Q: What is the target?

A: It is bacterial uL18, a protein of the large ribosomal subunit.

Q: The target sequence is: MMAKESRNKKRTRRHGRVRKKVSGTAERPRLNVFRSLNQIYAQVIDDERGHTITTVSTLEQAIQSKLKGLNKTEQAALVGQELAKKAKKEGIKVVVFDRGGFRYHGRIKALAEAAREAGLEF

The starting minibinder, 69 residues long, is: REEIDRVLDRANEEAMEFIKKQGEKGIVRYTFYIYIKKDGKLLRLKQRLEFRNGLPYDPYLRVEELEEQ

A model of the two together, with the target as the first chain:
């Protein structure tokens, strides 16, 4: 009577939304974002060489004083702005935006919009 | 939805705390699955994390809706 579930488990794994694979190059690196409960991370990645060109996150001491008084969305915007500044110093103007599987809203959107306003093209 | 985002954000925070406890390190790969039953549907959240020197190098999240049976 309670055994129905044991017969049906083979149907379990195929349905879901598949995120597009995003890859960057040295000339057009990947702007990747990662979000956790209290932090947000952004990186500019050269996938051809397999390394991060530059990064900014809310854990960096260099921006801690700038984070005071900001809510999480405002902090994400600051991270995006700072990342764009660092990317410019590396000679990077154009990137491919990679949401990392996160929805484009809230902190992710704020980071992206601020990076764009600070001069990154994507 | 919002519930999924909260679960993932919490799990991501825990993963980052774990990675920081590892200190300086090369490449760490960490994959986990979270199963959530919501509105009569079963969802599988696949979170694949890769960290290089303590930074999320190529984090990857996939949310899959599984058929309920």

Where does it sit?

A: Its helix lies against target residues Phe34 to Asn38, while its strands reach target Tyr41, Gln43 and Ile45. All structures and outcomes here come from computation, not measurement.

Q: With the start as the current lead, what do the binder mutations p.Asp9Glu and p.Pro56Leu do?

A: The predicted effect is negative. In the lead, binder Asp9 forms salt bridges with target Arg35 and Arg107, and binder Pro56 rests against target Phe34 and Tyr41. The variant cannot be placed reliably, and the pair does not show which mutation is responsible.

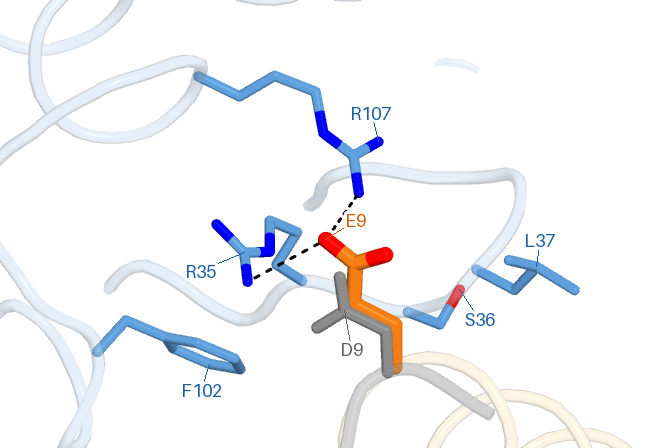
p.Asp9Glu near target Arg35 and Arg107, with the old side chain gray, the new one orange and target residues blue. Throughout, dashed lines are the polar contacts of just the one model drawn; a bond that most other predictions lack is treated as absent in the text.

Q: And p.Asp9Glu alone?

A: It is predicted to be deleterious, again without a dependable pose. Glutamate keeps the charge but adds a methylene, so the two target arginines probably suit aspartate's shorter reach.

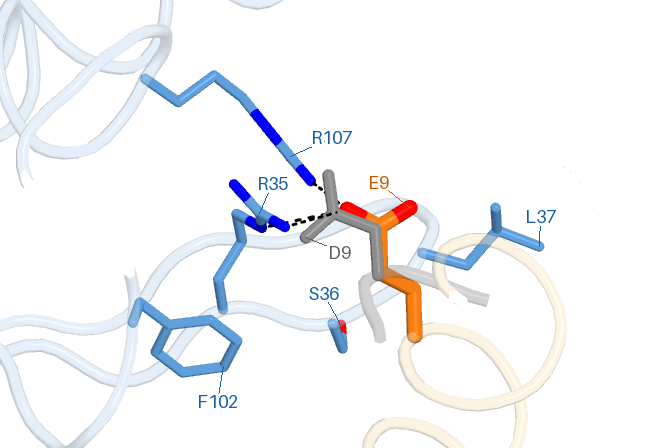
p.Asp9Glu beside target Arg35, Leu37 and Arg107.

Q: What about p.Glu13Asn with p.Glu64Asn?

A: Predicted binding is reduced. Binder Glu13 hydrogen-bonds to target Ser36 and Asn38 and the backbone of Leu37 and Asn38, while binder Glu64 touches target Gly16. A shorter, neutral asparagine may serve the Ser36 loop poorly, but the mutations come together and the variant's placement is uncertain.

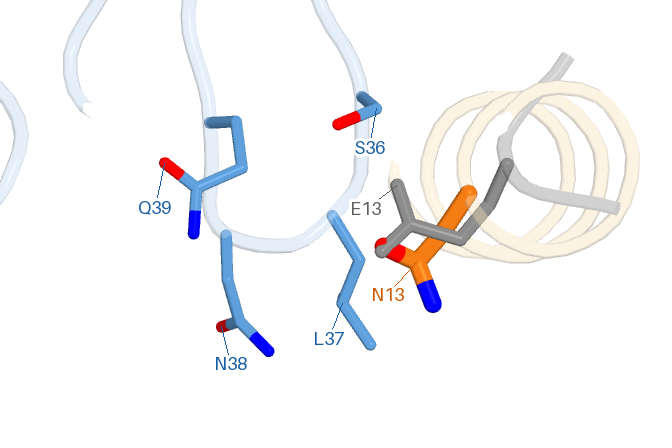
p.Glu13Asn at target Ser36, Leu37 and Asn38.

Q: How do p.Asp5Glu and p.Arg62Leu fare?

A: The modelled interface improves, making this variant the current lead. Binder Glu5 keeps the salt bridge to target Arg35 and adds a hydrogen bond to His105, plausibly through its longer reach. Binder Arg62 only grazes target Arg17, and its replacement has no stable partner. Binder Tyr57 also gains a hydrogen bond to target Asp47. Neither mutation earns the credit alone.

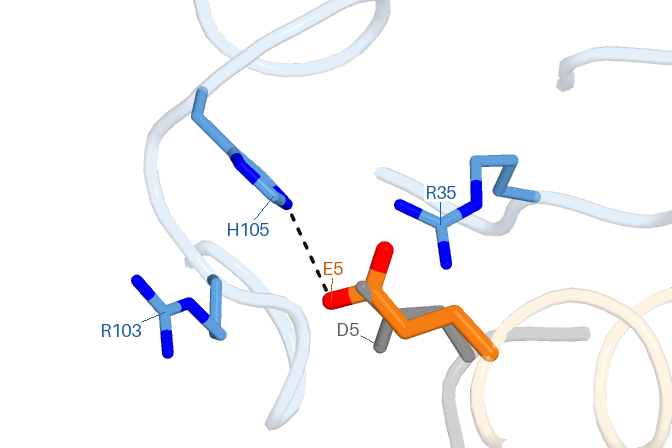
p.Asp5Glu with target Arg35, Arg103 and His105.

Q: What does p.Glu13Lys do to that lead?

A: It is predicted to diminish binding sharply, and no reliable pose emerges. Lysine cannot accept hydrogen bonds from the target loop as glutamate does, and its positive charge probably suits this basic target poorly.

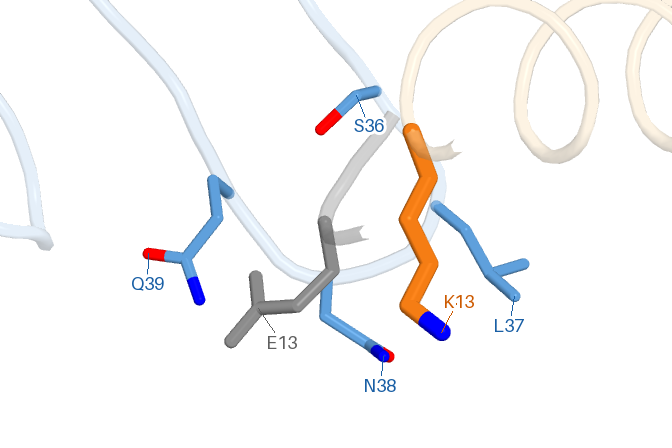
p.Glu13Lys beside target Ser36 to Gln39.

Q: And p.Tyr57Asp with p.Leu61Tyr?

A: The predicted effect is strongly positive, and both join the current lead. Binder Tyr57 contacts target Ile45 and Asp47; the aspartate instead makes a salt bridge with target Arg30 and a hydrogen bond with Asn32, which may outweigh repulsion from nearby target Asp98. Binder Leu61 lacks a steady partner, whereas Tyr61 bonds backbone to backbone with target Gly16. The binder also shifts, taking its Pro56 off target Tyr41, so the gain has no single clear source.

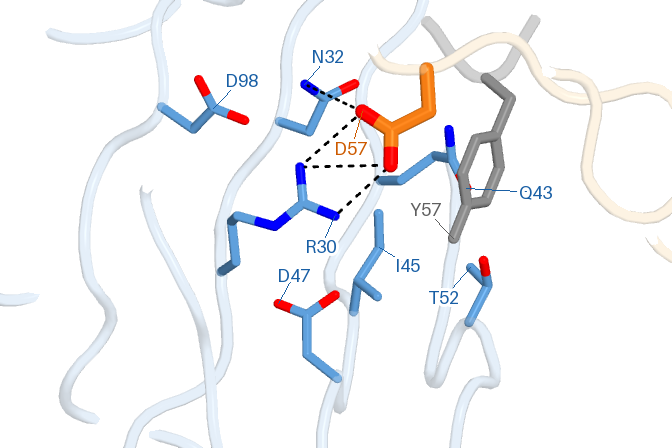
p.Tyr57Asp among target Arg30, Asn32, Ile45 and Asp98.

Q: What happens with p.Glu13Lys plus p.Pro56Leu?

A: Predicted binding is greatly reduced, with no trustworthy placement. The binder gives up both its loop-binding carboxylate and the rigid ring lying against target Phe34. The lysine could be enough to explain it.

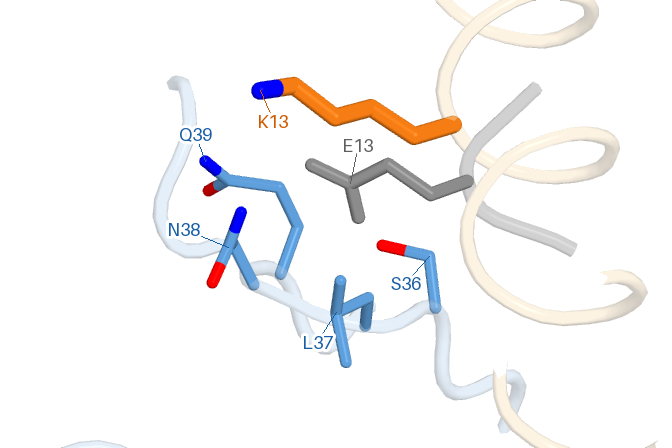
p.Glu13Lys near target Ser36, Leu37 and Asn38.

Q: What about p.Glu5Asp and p.Asp57Tyr?

A: The modelled interface deteriorates markedly. Binder Asp5 forms salt bridges with target Arg35 and Arg103, where the lead's glutamate now makes only faint contacts. Binder Tyr57 returns to target Ile45 and Asp47, abandoning Arg30 and Asn32. That loss seems the likelier cause, though it is not isolated.

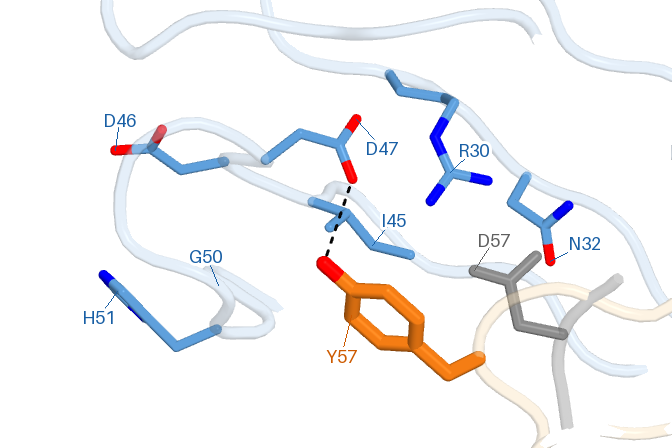
p.Asp57Tyr with target Arg30, Asn32, Ile45 and Asp47.

Q: And p.Arg52Ser with p.Glu65Asp?

A: Together they are predicted to be highly deleterious. Binder Arg52 hydrogen-bonds to the backbone of target Gly50, which serine is presumably too short to reach. Binder position 65 loses its slight contact with target Arg11 and Thr12, and the pose moves.

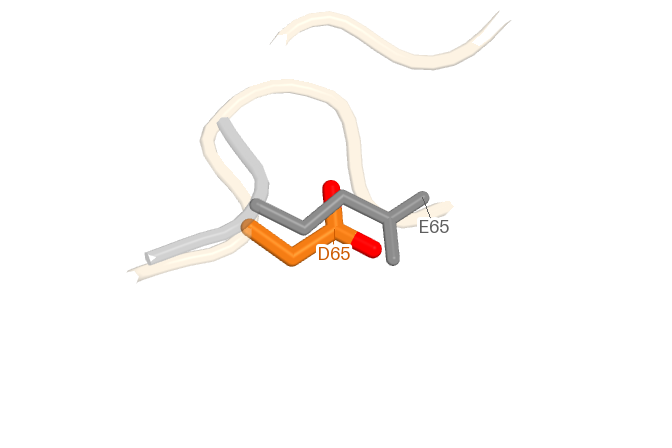
p.Glu65Asp, with the old binder laid onto the new pose and no target residue near enough to draw.

Q: How about p.Leu55Pro and p.Pro56Asn?

A: The predicted effect is strongly negative, and the pose is unresolved. Binder Leu55 nestles against target Gln43, Thr52 and Thr55, and binder Pro56 bonds through its backbone to that glutamine. Moving the proline one place may distort this strand.

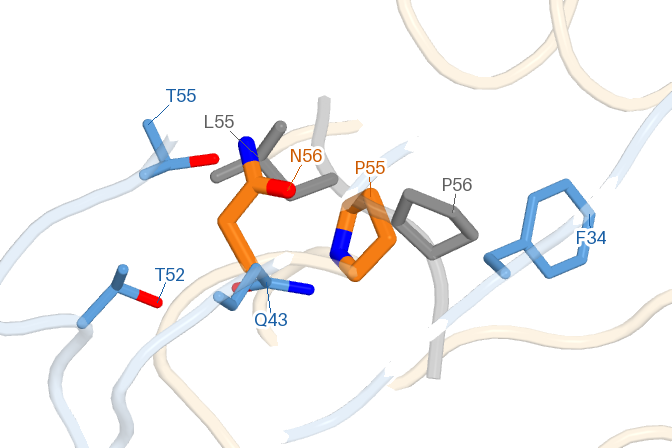
p.Leu55Pro and p.Pro56Asn laid onto the earlier pose, near target Phe34, Gln43, Thr52 and Thr55.

Q: What do p.Glu13Ser and p.Glu64Asp do?

A: They are predicted to diminish binding substantially. Binder Ser13 keeps only the hydrogen bond to the backbone of target Leu37, suggesting it is too small to span the loop. Binder position 64 loses just a marginal contact with target Arg11 and Thr12.

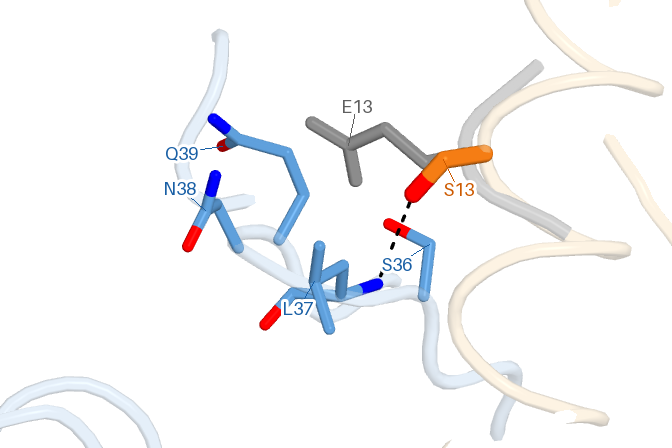
p.Glu13Ser against target Ser36 to Gln39.

Q: And p.Tyr61Val by itself?

A: Predicted binding is reduced. The backbone hydrogen bond to target Gly16 gives way to glancing contacts with target Arg14 to Gly16. Valine has the same backbone groups, so tyrosine may help indirectly, by positioning the strand.

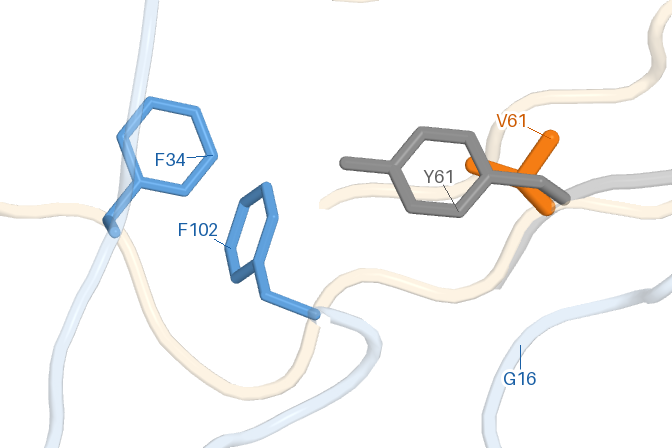
p.Tyr61Val with target Gly16, Phe34 and Phe102.

Q: What about p.Asp9Gln with p.Val63Tyr?

A: The modelled interface deteriorates severely. Binder Gln9 stays against target Ser36 and Leu37 and hydrogen-bonds to Arg107, but a neutral amide cannot keep the salt bridges. Binder position 63 is peripheral either way, so the lost charge is the more plausible cause.

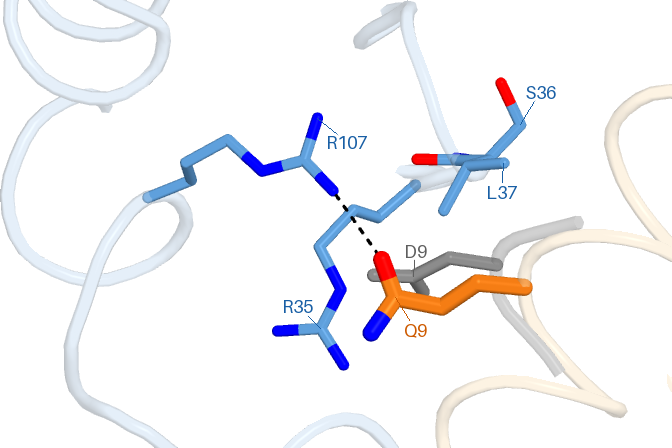
p.Asp9Gln beside target Arg35, Ser36, Leu37 and Arg107.

Q: And p.Glu13Lys with p.Leu62Glu?

A: This pair is predicted to be strongly deleterious. Here binder Lys13 can be placed, but it merely leans on target Leu37, with none of glutamate's hydrogen bonds. Binder position 62 only skims the region around target Arg13, before and after.

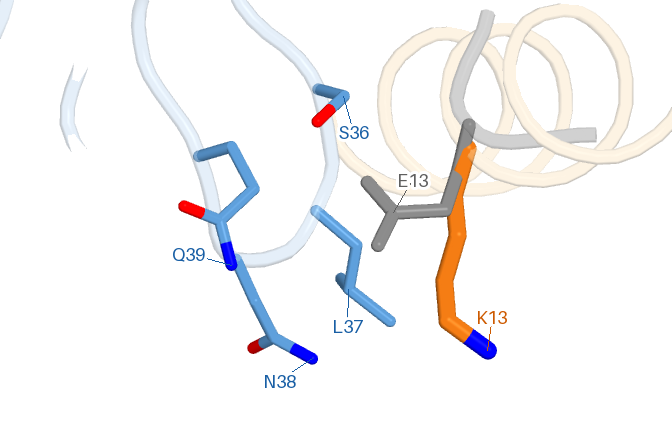
p.Glu13Lys at target Ser36, Leu37, Asn38 and Gln39.

Q: What does p.Leu62Arg do?

A: It is predicted to boost binding, so the starting arginine returns in the current lead. The contacts do not explain why: leucine brushes target Arg13 to His15, while arginine finds no lasting partner in a shifted pose.

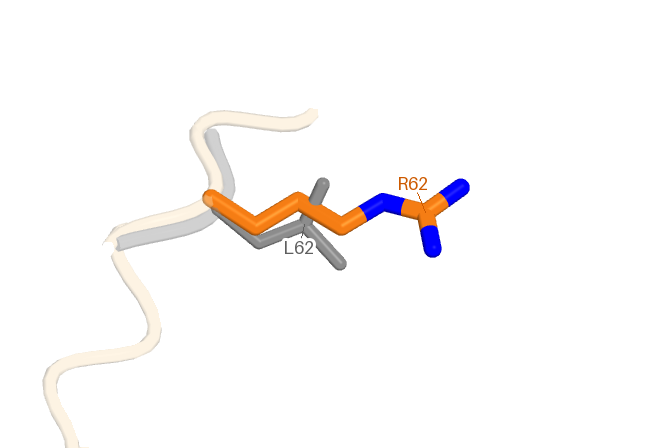
p.Leu62Arg, with the old binder laid onto the new pose and no target residue close enough to show.

Q: How do p.Phe32Tyr and p.Glu50His fare?

A: Predicted binding is much reduced. Binder position 32 trades packing against target Lys9 for packing and a hydrogen bond with Arg11. Binder His50 touches target Val18 but lacks glutamate's salt bridge to target Arg14. Either change could be responsible.

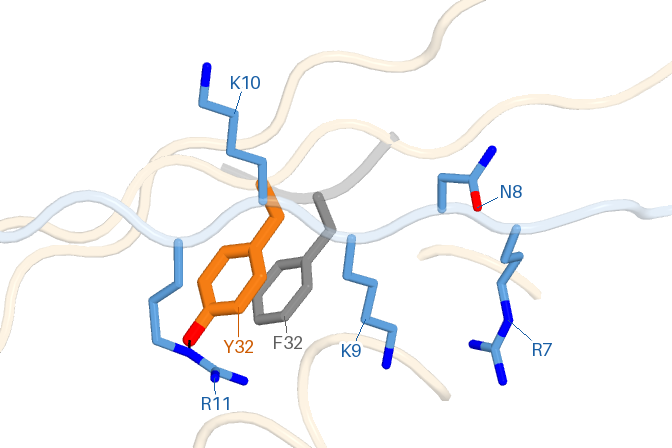
p.Phe32Tyr alongside target Arg7 to Arg11.

Q: And p.Ala11Arg?

A: Its predicted effect is strongly negative. Neither side chain contacts the target consistently, but the binder moves and its Arg52 loses the bond to target Gly50. Added bulk or positive charge may disturb the fit indirectly.

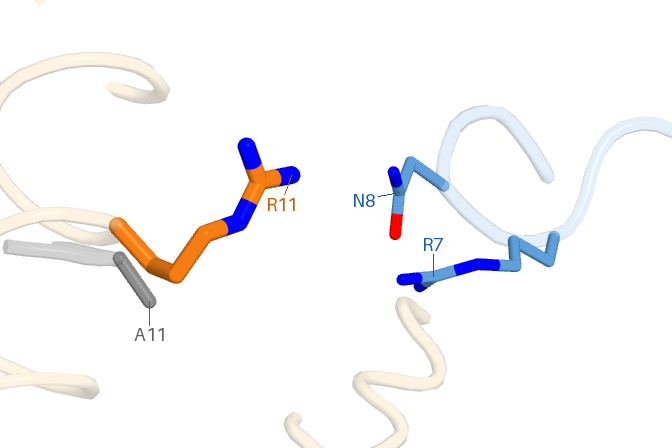
p.Ala11Arg near target Arg7 and Asn8.

Q: What about p.Glu13Gly with p.Pro56Asp?

A: The modelled interface deteriorates greatly, leaving no credible pose. Glycine has no side chain to offer the target's Ser36 loop and may loosen the binder helix, while aspartate is probably a poor partner for target Phe34.

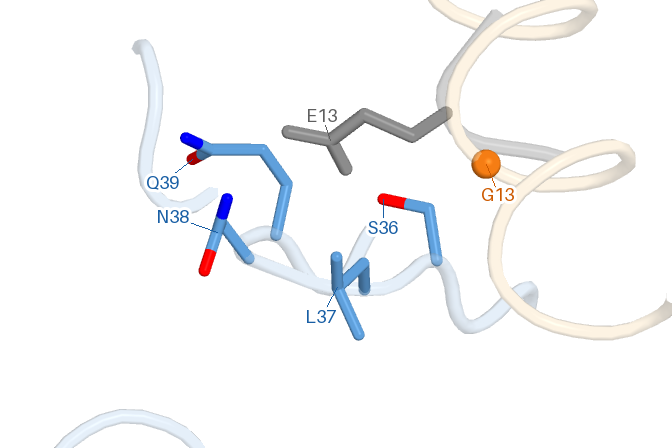
p.Glu13Gly laid onto the earlier pose, beside target Ser36 to Gln39.

Q: Which variant ranks best overall?

A: The one carrying p.Asp5Glu, p.Tyr57Asp and p.Leu61Tyr, with binder Arg62 as at the start. Its predicted binding is greatly improved over the starting design, and its interface is modelled with confidence.

Its sequence is: REEIERVLDRANEEAMEFIKKQGEKGIVRYTFYIYIKKDGKLLRLKQRLEFRNGLPDDPYYRVEELEEQ

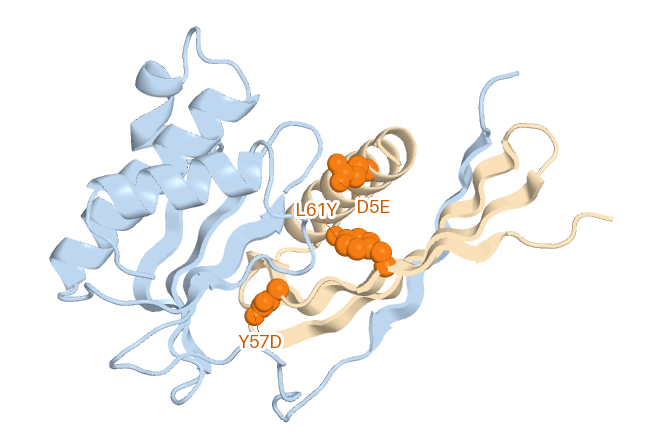
The whole final complex, with the target pale blue, the binder pale orange and side chains that differ from the start as orange spheres.

Q: What does this target want from a binder?

A: The predictions favor well-placed acidic side chains. On the binder helix, these are a short Asp9 for target Arg35 and Arg107, a longer Glu13 for the target's Ser36 to Asn38 loop and, less certainly, Glu5 for target Arg35 and His105. On the strands, binder Asp57 meets target Arg30 and Asn32, and binder Glu50 meets target Arg14.

They also favor nonpolar cover for target Phe34, from binder Met16, Leu49 and Pro56, along with the binder's Leu55, Tyr61, Arg52 and Arg62. Binder residues 29 to 37 pair backbone to backbone with target Lys4 to Thr12. Several of these preferences rest only on paired mutations or modelled contacts.

The predictions disfavor lengthening or neutralizing binder Asp9, replacing Glu13 with lysine or smaller neutral residues, disturbing Leu55 and Pro56, and putting arginine in place of Ala11.